Biochemist: The target is regulator of G-protein signaling 8, and the binder is a nanobody, numbered sequentially along its chain.

Target: MITTQKRHSMERRSRGQTEFSEENLEFWLACEEFKKIRSTTKLAAKAHRIFEEFIDVQAPREVNLDFQTREATRRNLEEPSPSCFDQAQGKIHSLMEKDSYPRFLRSKIYTDLLSQTQRRLS

Starting nanobody: QVQLQESGGGLVQAGGSLRLSCAASGQTFGLALMGWFRQAPGKEREFVALIDWREGTPYYADSVQGRFTISRDNAETTVYLQMNSLKPEDTAVYYCAAIPSFLLRAGLPFYYWGQGTQVTVSS

Predicted complex (target, then binder):
Amino acid sequence: MITTQKRHSMERRSRGQTEFSEENLEFWLACEEFKKIRSTTKLAAKAHRIFEEFIDVQAPREVNLDFQTREATRRNLEEPSPSCFDQAQGKIHSLMEKDSYPRFLRSKIYTDLLSQTQRRLS
Amino acid sequence: QVQLQESGGGLVQAGGSLRLSCAASGQTFGLALMGWFRQAPGKEREFVALIDWREGTPYYADSVQGRFTISRDNAETTVYLQMNSLKPEDTAVYYCAAIPSFLLRAGLPFYYWGQGTQVTVSS
Repeated sequence: MITTQKRHSMERRSRGQTEFSEENLEFWLACEEFKKIRSTTKLAAKAHRIFEEFIDVQAPREVNLDFQTREATRRNLEEPSPSCFDQAQGKIHSLMEKDSYPRFLRSKIYTDLLSQTQRRLS
Repeated sequence: QVQLQESGGGLVQAGGSLRLSCAASGQTFGLALMGWFRQAPGKEREFVALIDWREGTPYYADSVQGRFTISRDNAETTVYLQMNSLKPEDTAVYYCAAIPSFLLRAGLPFYYWGQGTQVTVSS
């Protein structure tokens, strides 16, 4: 029997990706922007939106988190703070670092970055 | 999260040498590129030197090629910039910068930045 969580993971593997995915990257970036929020009211509202979009069971853009990390994050939302996603974000960062990054692809991105930098300066 | 701390800036006479250091701390095991940018008063920030963290391959701006050498210490997650034959035009705030592999793969610019260290080259 395949649960929604297991089916979601199988879809990621069928794309030829390991743990690197658009959802994981976008969650990570959302957490970075979340930490910049100064208003307590806006912080709490954003925390709930991030949780509902990426973390909650059956979230529409669910990221791959273990049960303990998901529950710890759920508990943090009872009193949201700038650090409430730090554990989840760290776990997702580690998953993306495990991804097999083809050497030639990274070299091309690296070369393109240097070319862009030099063009802007010239 | 990665924190970058520069050191080694200062005042030096033209023709002299200076060695900058940038220590990285935090989640540093996934870094792909580290290096140096600089900004002179009234000018835009410009690329100086980069090192590929995995292979150690250095890259330099044309203006510093042959005078500056970038190197690293893997044990301490530290990058060095040896600056020789310094000119007044090298006067700037030098910033350490870094990017982890997953952000580089996504096409993002350098993500982590230090606070900068002043280098002043007097004539």

Which site are we discussing?

Structural biologist: A mostly helical surface, including target Trp28 and the stretch from His93 to Leu114. Structures and outcomes alike come from computer prediction, with no assay behind them.

Biochemist: Does L103W+Y112V help or hurt binding?

Structural biologist: It is predicted to hurt. These substitutions enlarge one CDR3 side chain and shrink another, but neither the start nor the variant docks reliably, so contacts offer no explanation.

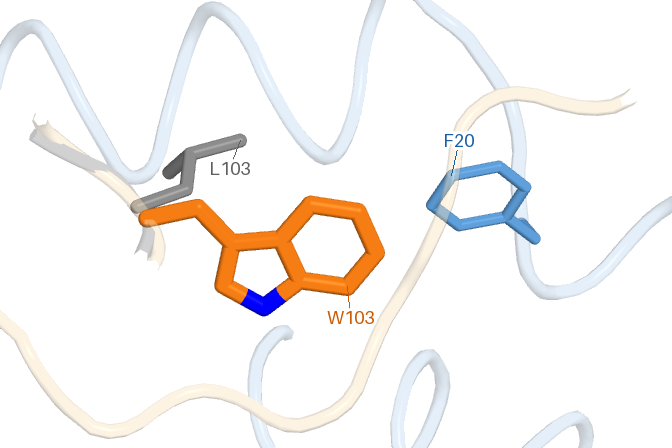
L103W near target Phe20, with the old binder overlaid on the new pose; close-ups show old side chains in gray, new ones in orange and target residues in blue. Throughout, dashed lines are the polar contacts of just the one model drawn; the text follows the consensus of the predictions, so the two can differ.

Biochemist: Would swapping the working design for L104S improve our hit?

Structural biologist: No, a predicted setback. This CDR3 position turns small and polar, and the binding mode remains uncertain.

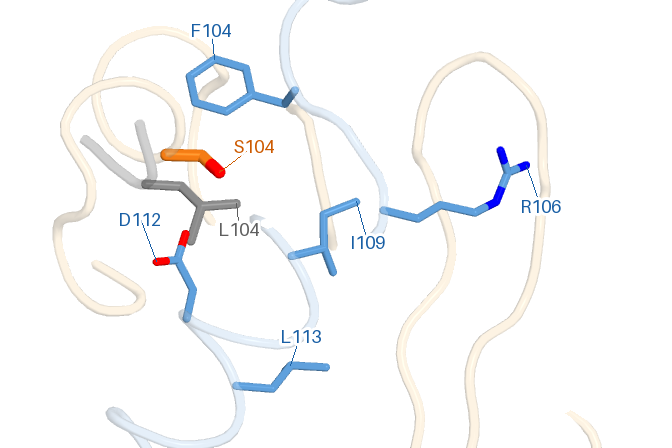
L104S with target Phe104, Ile109 and Leu113.

Biochemist: How would you characterise P100D+S101L?

Structural biologist: Impaired binding, as modelled. CDR3 gains a charge and a greasy side chain, with no trustworthy pose to interpret.

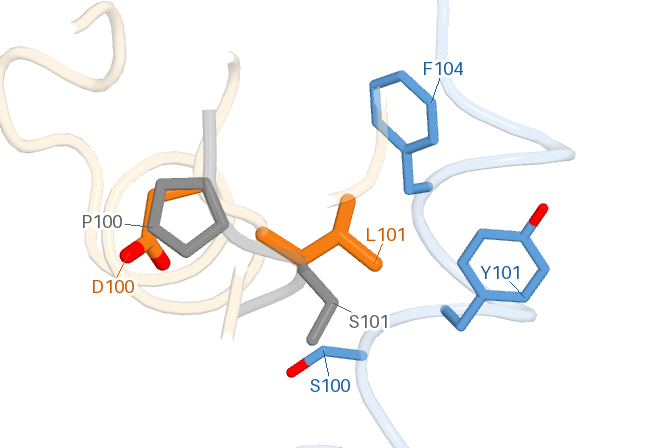
P100D+S101L with target Ser100, Tyr101 and Phe104, the old binder overlaid on the new pose.

Biochemist: Does F102W+Y111F improve binding?

Structural biologist: No, predicted binding worsens. Both CDR3 positions stay aromatic, and docking stays unresolved.

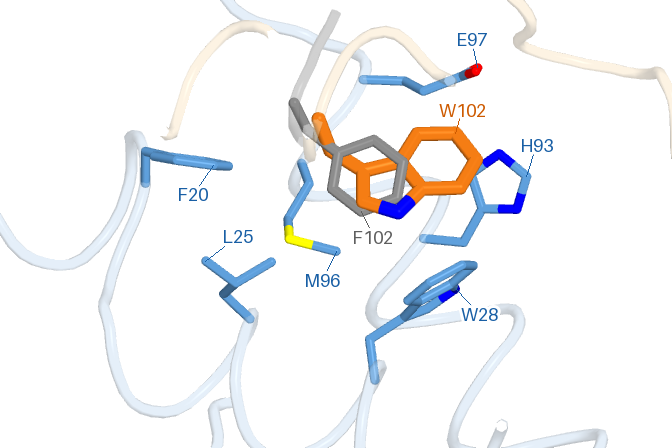
F102W with target Phe20, Trp28 and Met96.

Biochemist: Is L104F+F110L positive, negative or null for affinity?

Structural biologist: Most likely negative, by prediction. Moving a ring within CDR3 yields no dependable contacts, so the start remains the working design.

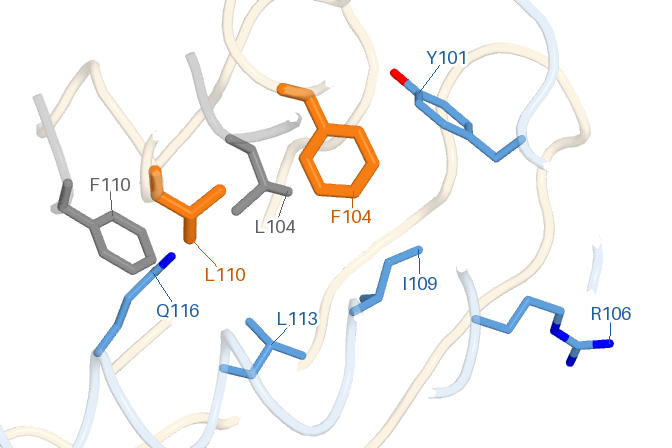
L104F+F110L with target Tyr101, Ile109 and Leu113.

Biochemist: My budget only covers improvements. Does W53I+L104I qualify?

Structural biologist: It qualifies: predicted binding rises, and we keep both. A credible pose emerges, with CDR3 Ile104 against target Tyr101 and Ile109, a natural hydrophobic match. CDR2 Ile53 makes no consistent contact, though either substitution could be responsible.

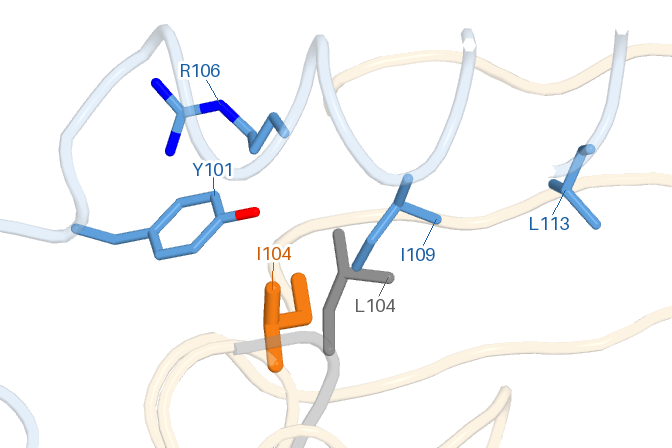
L104I with target Tyr101 and Ile109.

Biochemist: Is G30N+T57Y a help or a hindrance?

Structural biologist: A predicted hindrance. CDR1 Gly30 only grazes target Glu97, and CDR2 Thr57 has no regular partner, yet enlarging both leaves the pose uncertain. Those contacts don't explain why.

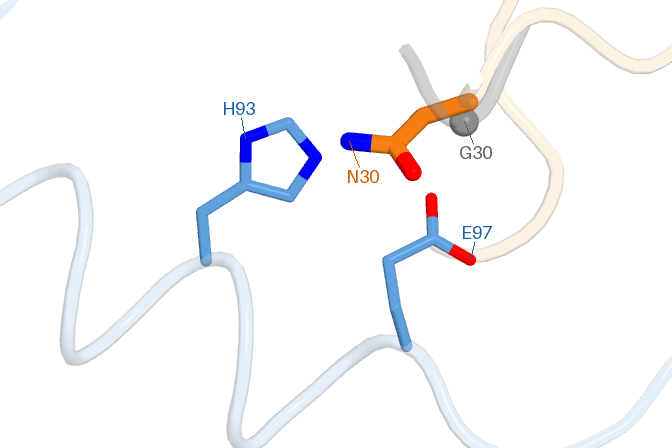
G30N with target His93 and Glu97.

Biochemist: Would R54N+R105L be an upgrade?

Structural biologist: Yes, a large predicted improvement, and it becomes the working design. In CDR2, Asn54 rests on target Tyr101, where arginine had no stable contact. In CDR3, Leu105 gives up arginine's salt bridge to target Asp99, keeps Phe20, and adds Ser100, Arg103 and Phe104.

The binder shifts: its Tyr111 leaves target Leu29, its Gly30 backbone hydrogen-bonds to target His93, and its Ala32 and Leu33 meet target Tyr101 and Phe104, respectively. Uncharged side chains may settle better among these rings, but the pair shares the credit.

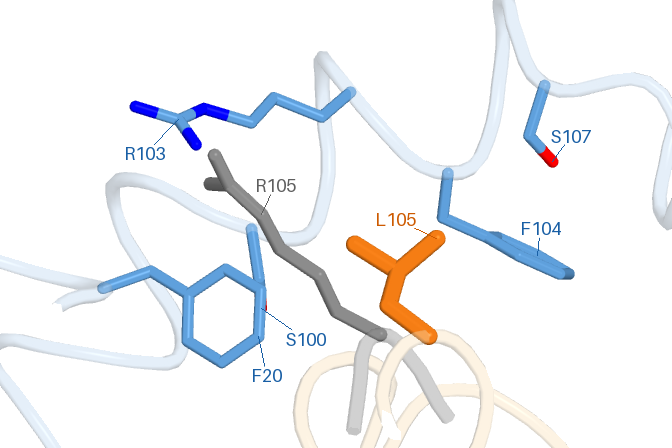
R105L with target Phe20, Arg103 and Phe104, the old binder overlaid on the new pose.

Biochemist: What is the outcome of G30N+L105R?

Structural biologist: Severely impaired binding in the prediction. With no reliable pose, neither Gly30's hydrogen bond nor Leu105's packing can be counted on. Restoring a positive charge near target Arg103 may be costly, but Asn30 also featured in an earlier loss of docking.

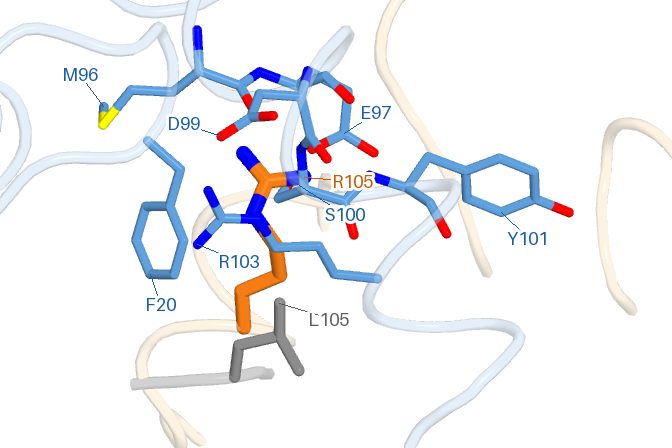
L105R with target Phe20, Asp99 and Arg103, the variant overlaid on the earlier pose.

Biochemist: Does L31I+L33N strengthen binding?

Structural biologist: No, it is predicted to be far weaker, and docking becomes uncertain. In CDR1, Leu31 merely brushes target Glu97, while Leu33 lies against target Phe104. Making that hydrophobic contact polar is the likelier cause, though this step doesn't isolate it.

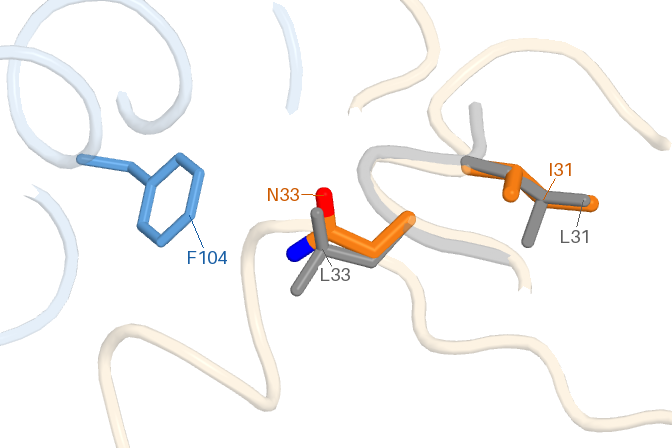
L31I+L33N with target Phe104, the variant overlaid on the earlier pose.

Biochemist: How do you rate L31F for affinity?

Structural biologist: Positive, the prediction suggests, so it carries forward. Like leucine, Phe31 hardly reaches target Glu97. However, nearby binder Phe29 now lies against target Gln89, Gly90 and His93. The benefit looks indirect, perhaps through the shape of CDR1.

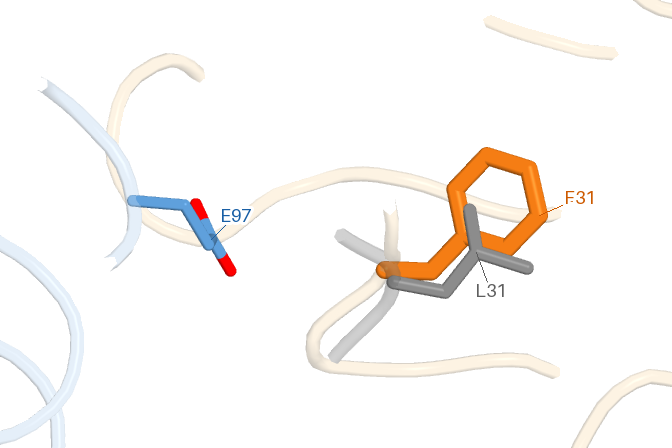
L31F with target Glu97.

Biochemist: Does F102N+L103Y earn a place in the budget?

Structural biologist: No, predicted binding plummets and the pose becomes unreliable. CDR3 Phe102 nestles among target Phe20, Leu25, Trp28, His93, Met96 and Glu97, while its neighbour Leu103 touches target Trp28. Small, polar asparagine probably cannot fill that largely hydrophobic pocket, although Tyr103 may contribute.

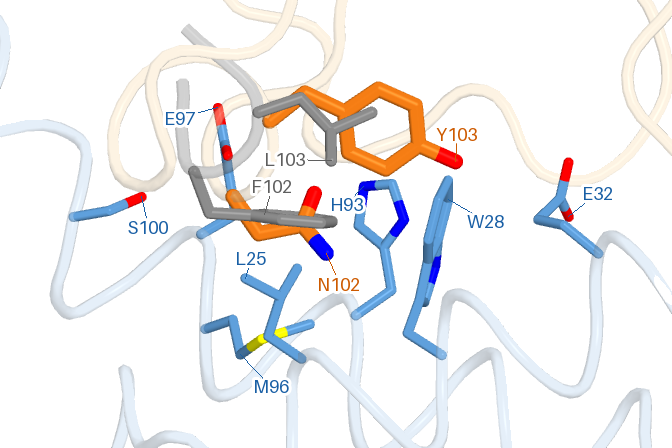
F102N+L103Y with target Leu25, Trp28 and Met96, the variant overlaid on the earlier pose.

Biochemist: Does S101L alone help or hurt?

Structural biologist: It hurts badly, as computed. CDR3 Ser101 hydrogen-bonds to target Glu97, Ser100 and the Tyr101 backbone, and sits against Tyr101 and Phe104. Leucine is bulkier and lacks the hydroxyl, which probably explains its move to target Leu105 and Tyr110. The binder shifts, and its Gly30 loses the bond to target His93.

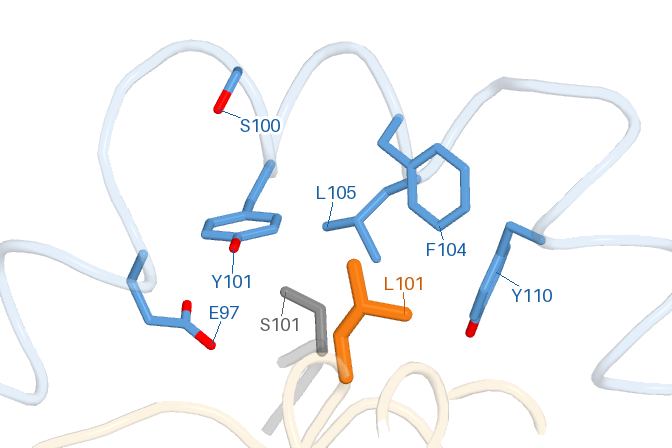
S101L with target Glu97, Ser100, Leu105 and Tyr110.

Biochemist: Would switching to G30F+L33S improve our hit?

Structural biologist: No, a major predicted setback. In CDR1, Phe30 keeps the backbone bond to target His93 and adds packing there, but Ser33 scarcely reaches target Phe104. The pose moves, costing binder Ser101 and Phe102 some hydrogen bonding. Either added bulk or lost hydrophobic contact could be responsible.

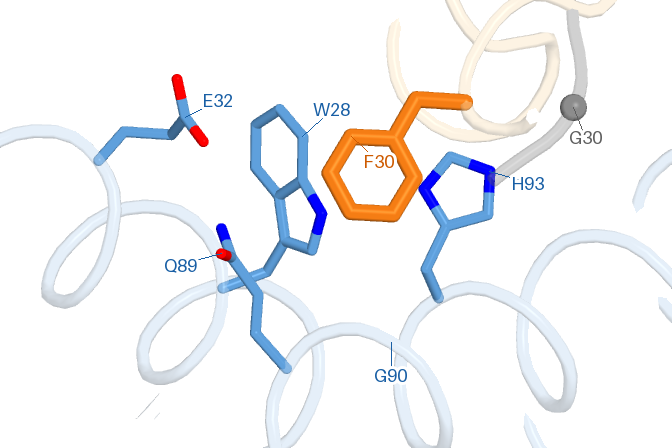
G30F with target Gln89, Gly90 and His93.

Biochemist: Characterise L105E+Y112R for me.

Structural biologist: Greatly impaired binding is predicted. In CDR3, Glu105 trades leucine's packing for a hydrogen bond to target Ser100 and a salt bridge to Arg103. Arg112 gives up tyrosine's contact with target Trp28 and pairs with Glu32, but approaches the like-charged Lys35. The binder shifts, and its Phe29 loses its previous contacts. These salt bridges apparently cannot repay the lost packing.

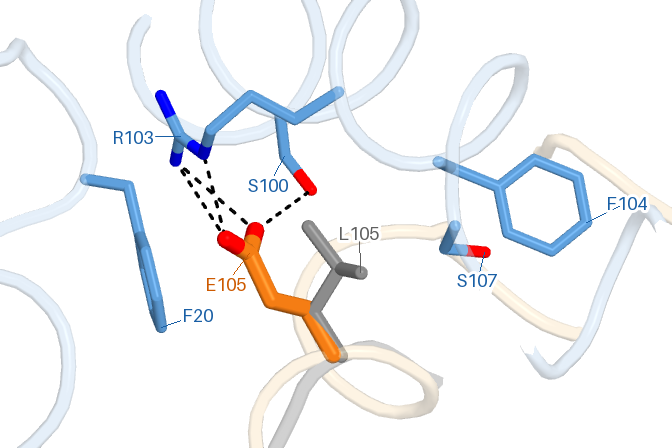
L105E with target Phe20, Ser100, Arg103 and Phe104.

Biochemist: Does L50A+S101L improve binding?

Structural biologist: No, modelled binding is much worse. CDR2 position 50 just exchanges a glancing contact with target Leu113 for one with Leu114. Binder Leu101 loses serine's hydrogen bonds and ends up against target Arg106 as the pose moves. S101L alone is already very costly, so it probably dominates.

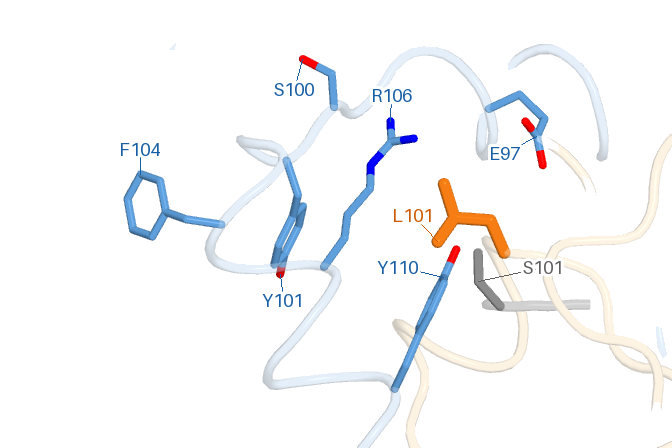
S101L with target Glu97, Ser100 and Arg106.

Biochemist: Positive, negative or null for S101P?

Structural biologist: Most likely strongly negative, by prediction. Proline stays against target Glu97, Ser100, Tyr101 and Phe104, but has neither a hydroxyl nor a backbone NH. Serine's hydrogen bonds vanish, as does binder Phe102's backbone bond to target Glu97. Occupying this spot seems insufficient without the polar bonding.

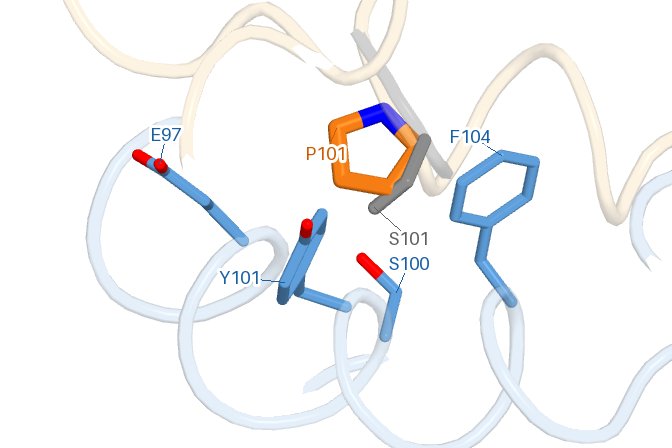
S101P with target Glu97, Ser100, Tyr101 and Phe104.

Biochemist: Which design is best overall?

Structural biologist: The one carrying L31F+W53I+R54N+L104I+R105L, with a confidently modelled interface and far better predicted binding than the start.

Final nanobody: QVQLQESGGGLVQAGGSLRLSCAASGQTFGFALMGWFRQAPGKEREFVALIDINEGTPYYADSVQGRFTISRDNAETTVYLQMNSLKPEDTAVYYCAAIPSFLILAGLPFYYWGQGTQVTVSS

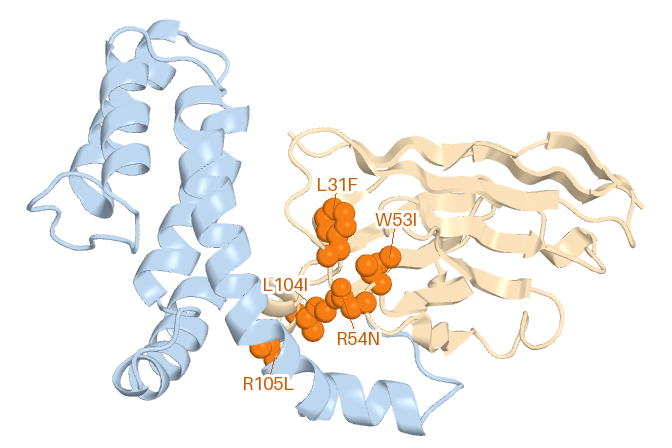
The final complex, with the target in pale blue, the binder in pale orange and side chains that differ from the start as orange spheres.

Biochemist: So what does this target want from a binder?

Structural biologist: The predictions favor a CDR3 with a small hydrogen-bonding serine at 101, facing target Glu97 and Ser100, and a phenylalanine at 102 in the pocket by target Trp28 and Met96. Around them, they favor aliphatic side chains at 104 and 105 against target Phe104, and Leu103, Tyr111 and Tyr112 covering target Trp28.

In CDR1, they favor Phe29 and Gly30 beside target His93, Phe31 as indirect support, and Leu33 on target Phe104. In CDR2, Asp52 and neutral Asn54 meet target Tyr101, while Tyr59 hydrogen-bonds to target Tyr110.

The clearest thing to avoid is leucine or proline at binder position 101. On evidence from paired substitutions, the predictions also disfavor enlarging Gly30, placing small polar residues at 33 or 102, and trading packing for charge at 105 or 112.